The starting design is a nanobody directed at a DUF4357 domain-containing protein from Alphaproteobacteria. Every structure and binding effect described here is computed, not measured.

Target sequence: MSKKDWFVMRPQKAQAYGRPEADGFLVHKGSTAMRDGSPSVKRDREERDRLVRQGILVPDSDPDLYRFSCDHLFSSSSAAGGVIRDGNCSGPQSWRRPSDNKTLKDASE

Starting nanobody: QVQLQESGGGLVQAGGSLRLSCAASGSLSSNYVAGWYRQAPGKQREFVAISIGEFAIYAGSVKGRFTISRDNAKNTVYLQMNSLEPEDTAVYYCNVWDNNTVYWGQGTQVTVSA

The two are predicted to dock like this:
């Protein structure tokens, strides 16, 4: 059952698009990520800041957001979601498929 | 409350073009996700194109040939299909996802003859 479905995540102002891959979770170029998603969750920012230093995340025209400059493969949907919301994320329960509104967890069954 | 109606399908020779329309009745938010899917006989429905925010994503088999677009004043989503191939023959369905609600159209037949 390997139709490559696309999933959407919209934490606050951010809007991201991704799909499962055999070796992780791919986030599409042009997806956005919160610059300041949770004031109390500082340690989850290390990966986000690394991606900014590498040029994978760049400033968006909206000053509250970063934007993906290229497709980027994360180790998991939770790792991707954590960067995008700038905070803790259960990827399987957070990413949703537009065709039927199923979560990533429910769609994998 | 939203209903979707596709139009613009038909019979076309290979290499030709068609423009599909999907008219939405009712109110959509400014952040809806629109897409096109297709289903050939005996096959599962497959992703063709999705419009989200300022960008679009395409299936590899149609990239460069198909373009999804919107006219928000008319509440209408389009699929421009160029360089059509017999393998594009299918029923094409419009999909809208808005505030965790899923809407589907009835489908429009596209047939591409060799």

Residues are numbered sequentially along each chain, not by an antibody scheme. The binder's CDR2 lies across the target's strands, with Ile52 against Val8, Gln15 and Tyr17, Phe55 against Gly30, and Ile57 against Trp6, Tyr17 and His28. CDR3 and framework residues Tyr37 and Trp104 meet the target's loop around Pro98–Asn101, while CDR1 reaches its Arg10. All mutations are in the binder, and each variant is built on and compared with the best design so far, the incumbent.

How does predicted affinity change with Tyr32→Phe/Phe55→Tyr/Asn95→Met/Trp97→Phe?

Result: It falls sharply, and no reliable binding mode emerges. Trp97 normally touches the target's Val8, Arg10, Arg96 and Pro98 and hydrogen-bonds to Asn101. Phenylalanine cannot make that bond, but the other mutations may share the blame.

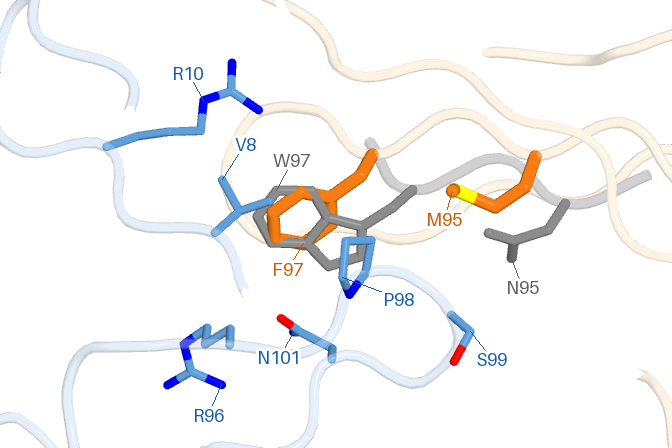
Trp97→Phe/Asn95→Met near target Arg10, Pro98 and Asn101, with old side chains gray, new ones orange and target residues blue. Only one of the repeated predictions is pictured each time, with dashes for its possible hydrogen bonds; the discussion ignores those that don't recur across predictions.

Would Phe55→Leu/Ile57→Val/Trp97→Leu/Asn99→Asp help or hurt the interaction?

Result: It is predicted to help, and becomes the incumbent. Leu55 adds the target's Tyr17 and His28 to its Gly30 contact, Val57 gives up Trp6, and Asp99 makes no lasting contact. Leu97 keeps Arg10, Pro98 and Asn101 without the hydrogen bond, so tryptophan is dispensable here. Smaller hydrophobic side chains may let the surfaces settle together.

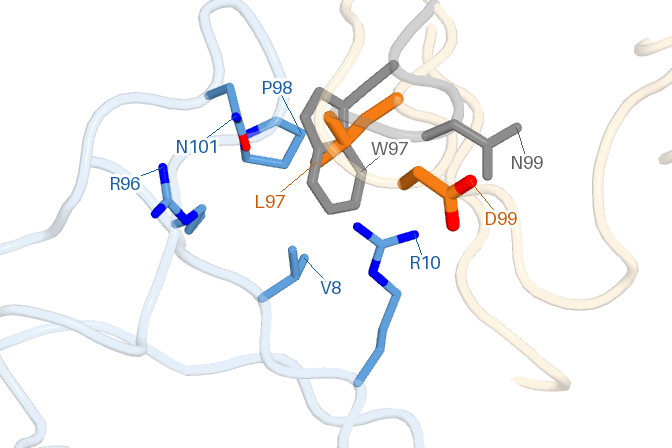
Trp97→Leu/Asn99→Asp with target Arg10, Pro98 and Asn101.

Would Ile50→Lys/Ile52→Leu/Asn95→Asp hurt how this binder sticks?

Result: Yes, it is predicted to hurt badly, leaving no trustworthy pose. Ile50 sits against the target's Tyr17 and Pro98, and Ile52 against Val8, Arg10 and Gln15. New charges at the interface could be costly, though no mutation is isolated.

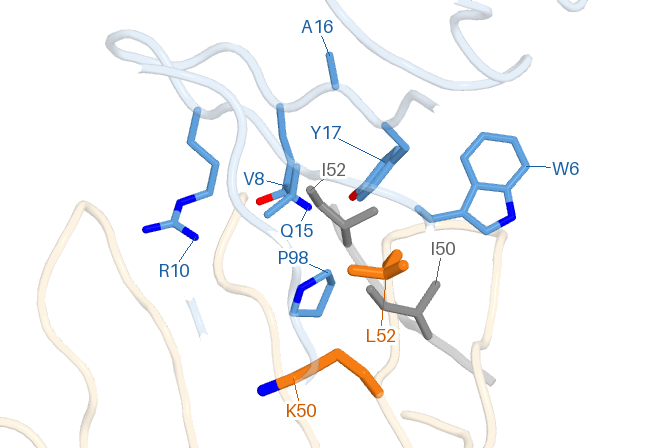
Ile52→Leu/Ile50→Lys with target Val8, Gln15, Tyr17 and Pro98.

Which binds more tightly, Ile50→Glu or the incumbent?

Result: The variant, by prediction, so it takes over. Glu50 touches the same target residues, Tyr17 and Pro98. The binder's Ser51 gains a backbone hydrogen bond to Tyr17 and Leu55 reaches Ala16 and Ser31, while several contacts with Arg10 lapse. The gain may come from CDR2 settling along the target's strand.

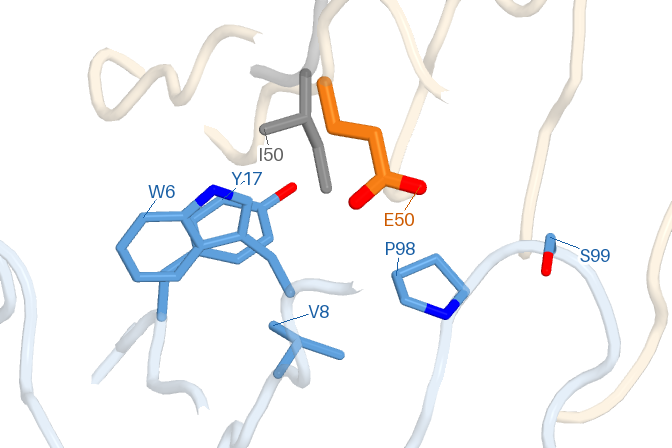
Ile50→Glu beside target Tyr17 and Pro98.

Is my colleague right that Glu50→Asn/Asp99→Pro/Val102→Pro binds more poorly than the incumbent?

Result: No, it is predicted to bind more strongly and is carried forward. Asn50 keeps its position's contacts and adds a hydrogen bond to the target's Tyr17, as does the backbone of binder Ile52. Pro99 makes a backbone hydrogen bond to target Arg10, which CDR1 also regains. Pro102 retains only target Asp100, but the prolines may stiffen CDR3 usefully.

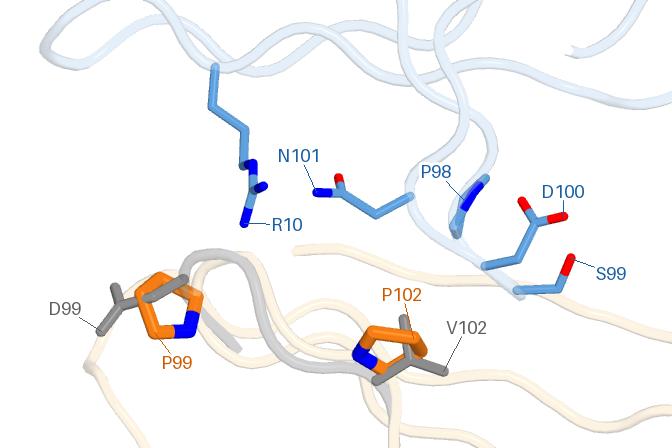
Val102→Pro/Asp99→Pro with target Arg10 and Pro98–Asn101.

What happens to predicted affinity with Asn50→Ile/Ala56→Thr/Val57→Phe/Pro102→Val?

Result: It drops steeply. Hydrogen bonds from binder positions 50, 51 and 52 to the target's Tyr17 vanish, as does the one from 56 to His28, and Phe57 misses Trp6. Val102 recovers target Ser99 and Asn101, apparently without compensating.

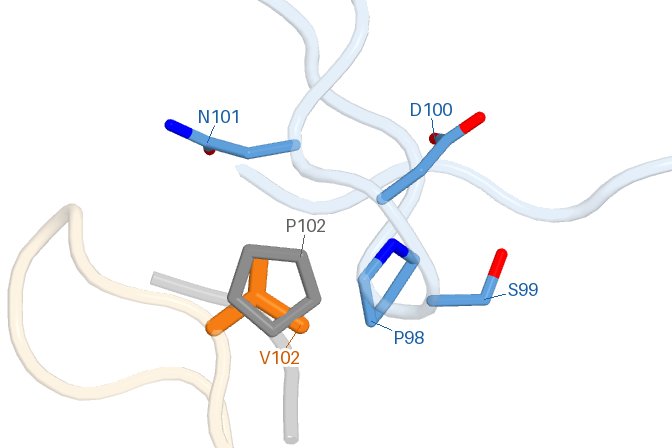
Pro102→Val against target Pro98–Asn101.

Does Ser51→Val help or hurt?

Result: Neither, really. Predicted binding is comparable and the incumbent stays. This position bonds to the target's Tyr17 through its backbone, which valine does too.

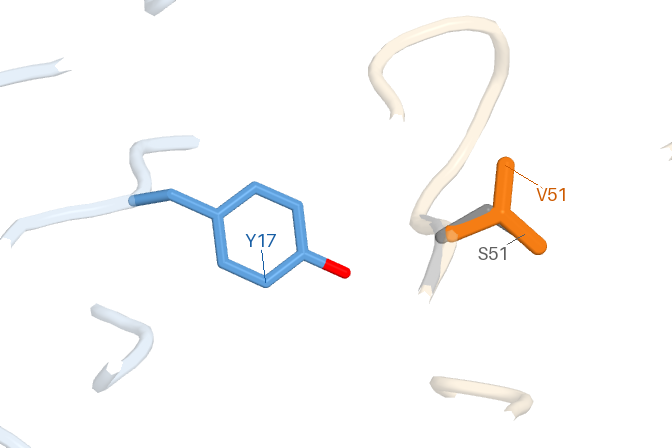
Ser51→Val beside target Tyr17.

Would Asn50→Ile/Ala56→Thr/Val57→Leu/Pro102→Val weaken the binder's hold?

Result: Yes, greatly, according to the prediction. Leu57 preserves valine's contacts, but Ile50 loses the hydrogen bond to target Tyr17 and the contact with Pro98, and Thr56 no longer bonds to His28. Avoiding a bulky ring at 57 does not rescue this combination.

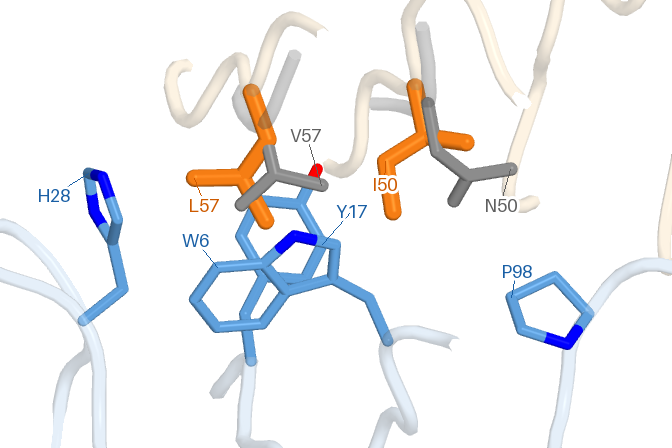
Val57→Leu/Asn50→Ile with target Trp6, Tyr17, His28 and Pro98.

Compare Val33→Gln/Ser51→Gly/Pro102→Tyr with the incumbent: which binds more tightly?

Result: The incumbent is predicted to, by far, and the variant cannot be placed reliably. Val33 normally touches the target's Arg10 and Pro98. A polar replacement might disturb that fit, while adding glycine and removing proline could loosen the loops.

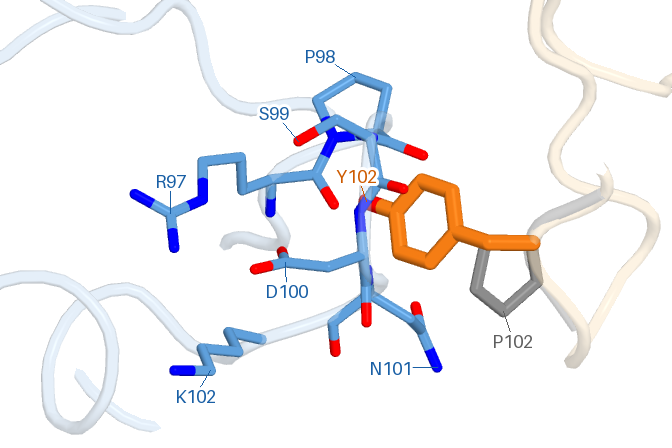
Pro102→Tyr near target Pro98–Asn101, with the variant laid onto the earlier design's pose.

My colleague thinks Asn50→Ser/Leu97→Glu/Pro102→Val binds more poorly. Is that so?

Result: Yes, predicted binding is much weaker, with no dependable pose. Serine may be too short to bond to the target's Tyr17, and glutamate puts a charge where leucine rests against Pro98 and Asn101.

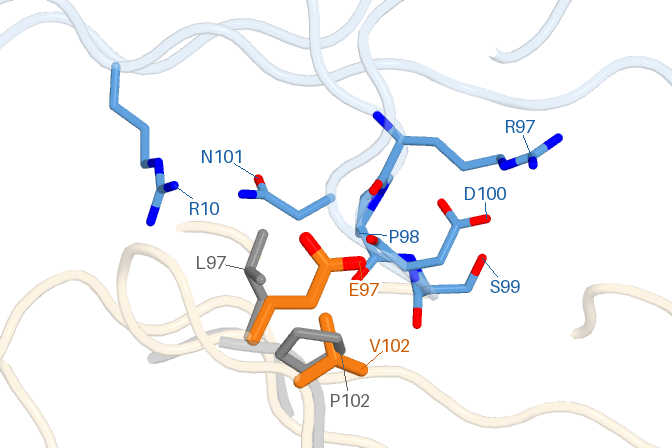
Leu97→Glu/Pro102→Val near target Arg10, Pro98 and Asn101, superimposed on the earlier design's pose.

Describe the change in predicted affinity from Asn50→Ile/Ile52→Leu/Ala56→Thr/Asn100→Asp.

Result: It falls a long way. Asp100 turns a hydrogen bond with the target's Arg10 into a salt bridge, and Leu52 adds Val8. These gains seem outweighed by the hydrogen bonds lost from position 50 to Tyr17 and from 56 to His28.

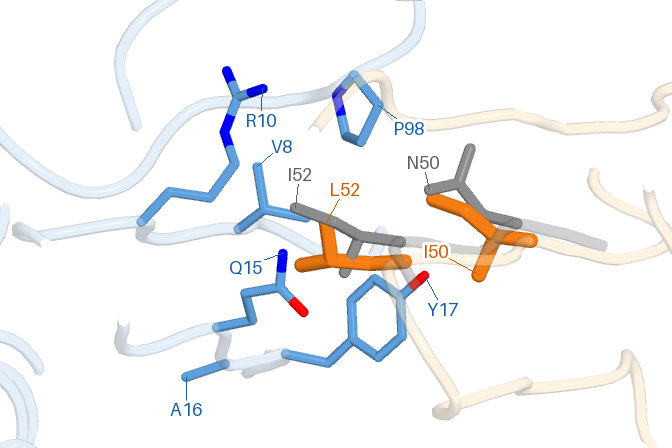
Ile52→Leu/Asn50→Ile with target Val8, Gln15, Tyr17 and Pro98.

Would Ser51→Asn/Gly53→Asp/Asn100→Leu/Pro102→Arg help or hurt?

Result: It is expected to hurt severely, and the complex cannot be modelled with confidence. Leucine cannot reproduce Asn100's side-chain bond to the target's Arg10, and Gly53, which grazes Gln15, may leave little room for aspartate. The individual effects are unresolved.

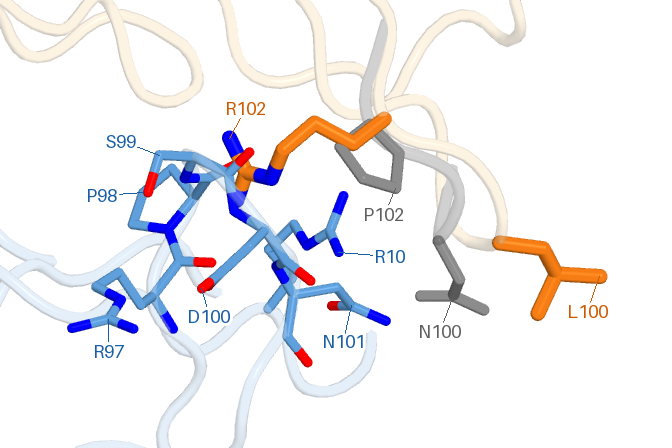
Asn100→Leu/Pro102→Arg near target Arg10 and Pro98–Asn101, overlaid on the earlier design's pose.

Would Asn50→Ile alone hurt how the binder sticks?

Result: Yes, the predicted loss is large. Isoleucine still touches the target's Tyr17 and Pro98 but offers no side-chain hydrogen bond. The binder's Ser51 also loses Tyr17, Tyr37 loses Ser99, and Phe47 loses Trp6. Asn50 thus appears to align a broad surface, and this mutation could explain the poor showing of earlier combinations containing it.

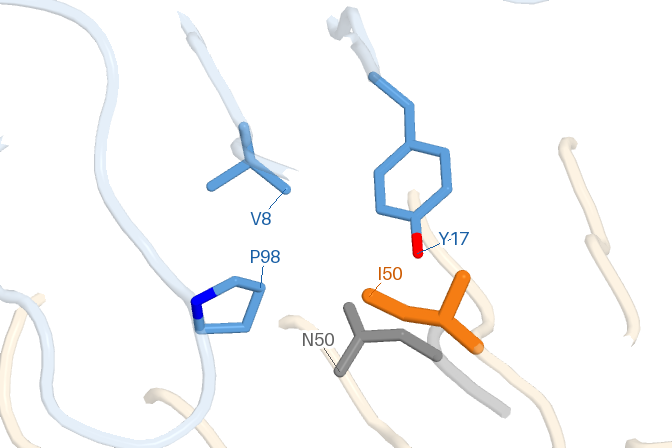
Asn50→Ile with target Val8, Tyr17 and Pro98.

Between Pro102→Lys and the incumbent, which binds more tightly?

Result: The incumbent, by a wide predicted margin, and no credible pose is found for the variant. Proline rests against the target's Asp100, yet a positive charge brings no benefit. Since earlier incumbents carry valine here, the site may need a compact, nonpolar residue.

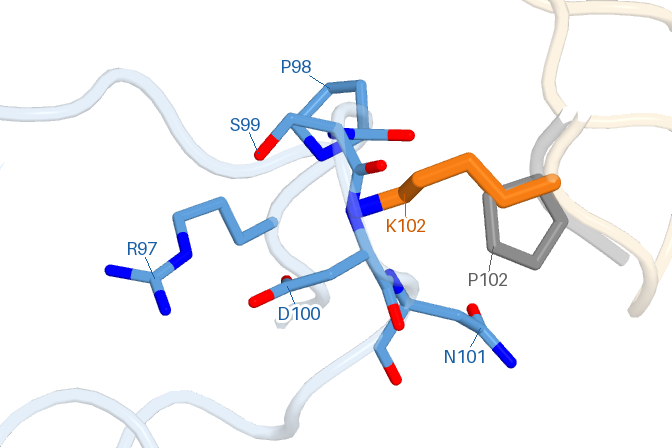
Pro102→Lys near target Arg97–Asn101, placed on the earlier design's pose.

Is it true, as my colleague believes, that Ser51→Asn/Ile52→Leu/Val57→Gly binds more poorly?

Result: Yes, far more poorly in the prediction. Positions 51 and 52 keep their contacts, but Gly57 abandons the target's Trp6 and His28 and only brushes Tyr17. Leaving that aromatic patch uncovered is a plausible cause. Binder Asn100 also loses its bond to Arg10.

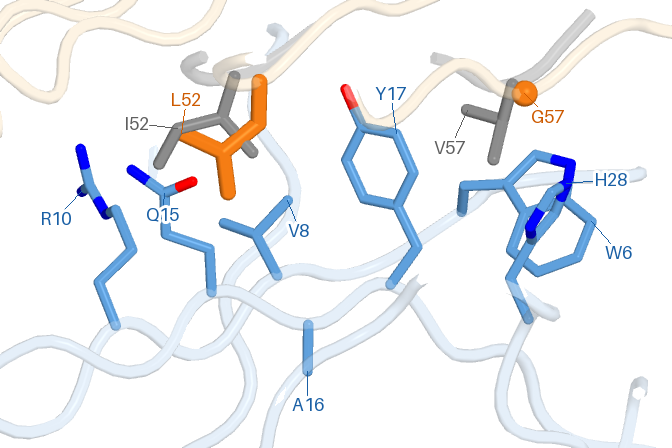
Ile52→Leu/Val57→Gly with target Trp6, Gln15, Tyr17 and His28.

How does predicted affinity respond to Asn31→Gln/Ile52→Leu/Leu55→Thr/Val57→Phe?

Result: It falls markedly. Gln31 and Thr55 add hydrogen bonds to the target's backbone at Gln12 and Gly30. However, leucine's broad contact with Ala16, Tyr17, Gly30 and Ser31 goes, Phe57 leaves Tyr17, and binder Ala56 releases His28. The new bonds seem a poor trade for that fit.

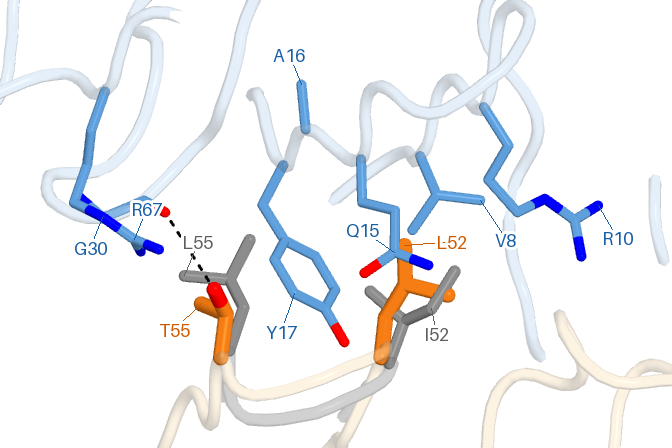
Ile52→Leu/Leu55→Thr with target Gln15, Ala16, Tyr17 and Gly30.

Would Val33→Ala/Ile52→Thr/Val57→Gln help or hurt the interaction?

Result: It is predicted to hurt greatly, with no convincing bound arrangement. Each mutation shrinks a hydrophobic side chain or makes it polar, probably weakening coverage of the target's Pro98, Tyr17 and Trp6.

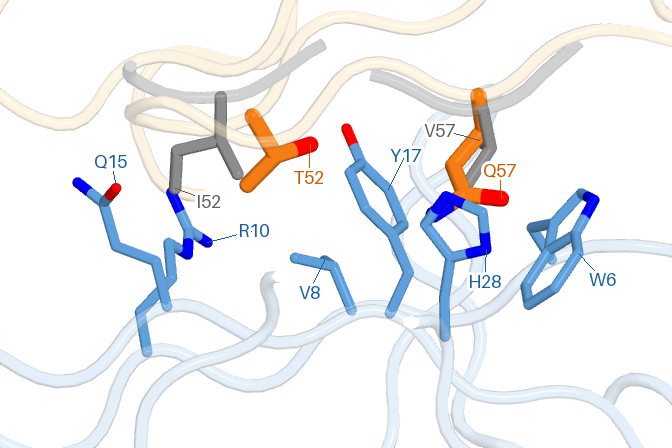
Ile52→Thr/Val57→Gln near target Trp6, Gln15, Tyr17 and His28, shown on the earlier design's pose.

The best design overall is the incumbent established by Glu50→Asn/Asp99→Pro/Val102→Pro. Relative to the start it carries Ile50→Asn/Phe55→Leu/Ile57→Val/Trp97→Leu/Asn99→Pro/Val102→Pro, and it is predicted to bind far better, through a confidently modelled interface.

Final nanobody: QVQLQESGGGLVQAGGSLRLSCAASGSLSSNYVAGWYRQAPGKQREFVANSIGELAVYAGSVKGRFTISRDNAKNTVYLQMNSLEPEDTAVYYCNVLDPNTPYWGQGTQVTVSA

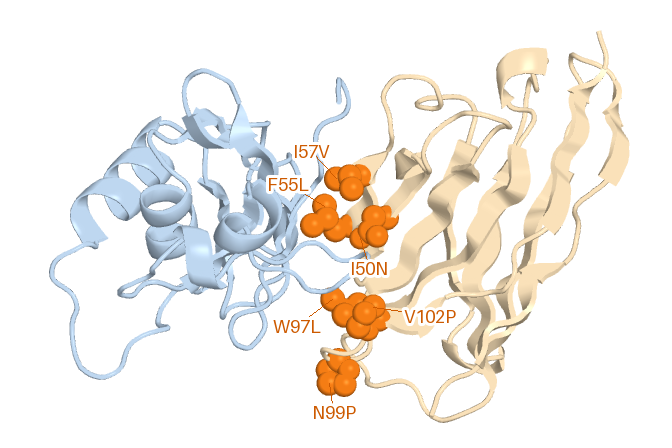
The final complex, with the target pale blue, the binder pale orange and side chains that differ from the start as orange spheres.

Against this target, the predictions favor a CDR2 anchored on the target's Tyr17. Binder Asn50 supplies a side-chain hydrogen bond, supported by backbone bonds from 51 and 52 to Tyr17 and from Ala56 to His28. Position 51 accepts serine or valine. Aliphatic Ile52, Leu55 and Val57 cover the surrounding strands and aromatic patch, though their individual contributions are not isolated.

The binder's Val33 and Leu97 provide nonpolar contact with target Pro98, while Asn31, Pro99 and Asn100 hydrogen-bond to target Arg10. Compact Pro102 meets the target's Asp100, and framework Tyr37, Phe47 and Trp104 rest against its Ser99 and Trp6.

The clearest things to avoid are isoleucine at 50 and lysine at 102, each predicted to be very costly alone. Combinations with threonine at 56, with glycine, glutamine or phenylalanine at 57, or with polar replacements for the hydrophobic contacts at 33, 52, 55 and 97 also fare badly, although the blame there is less certain.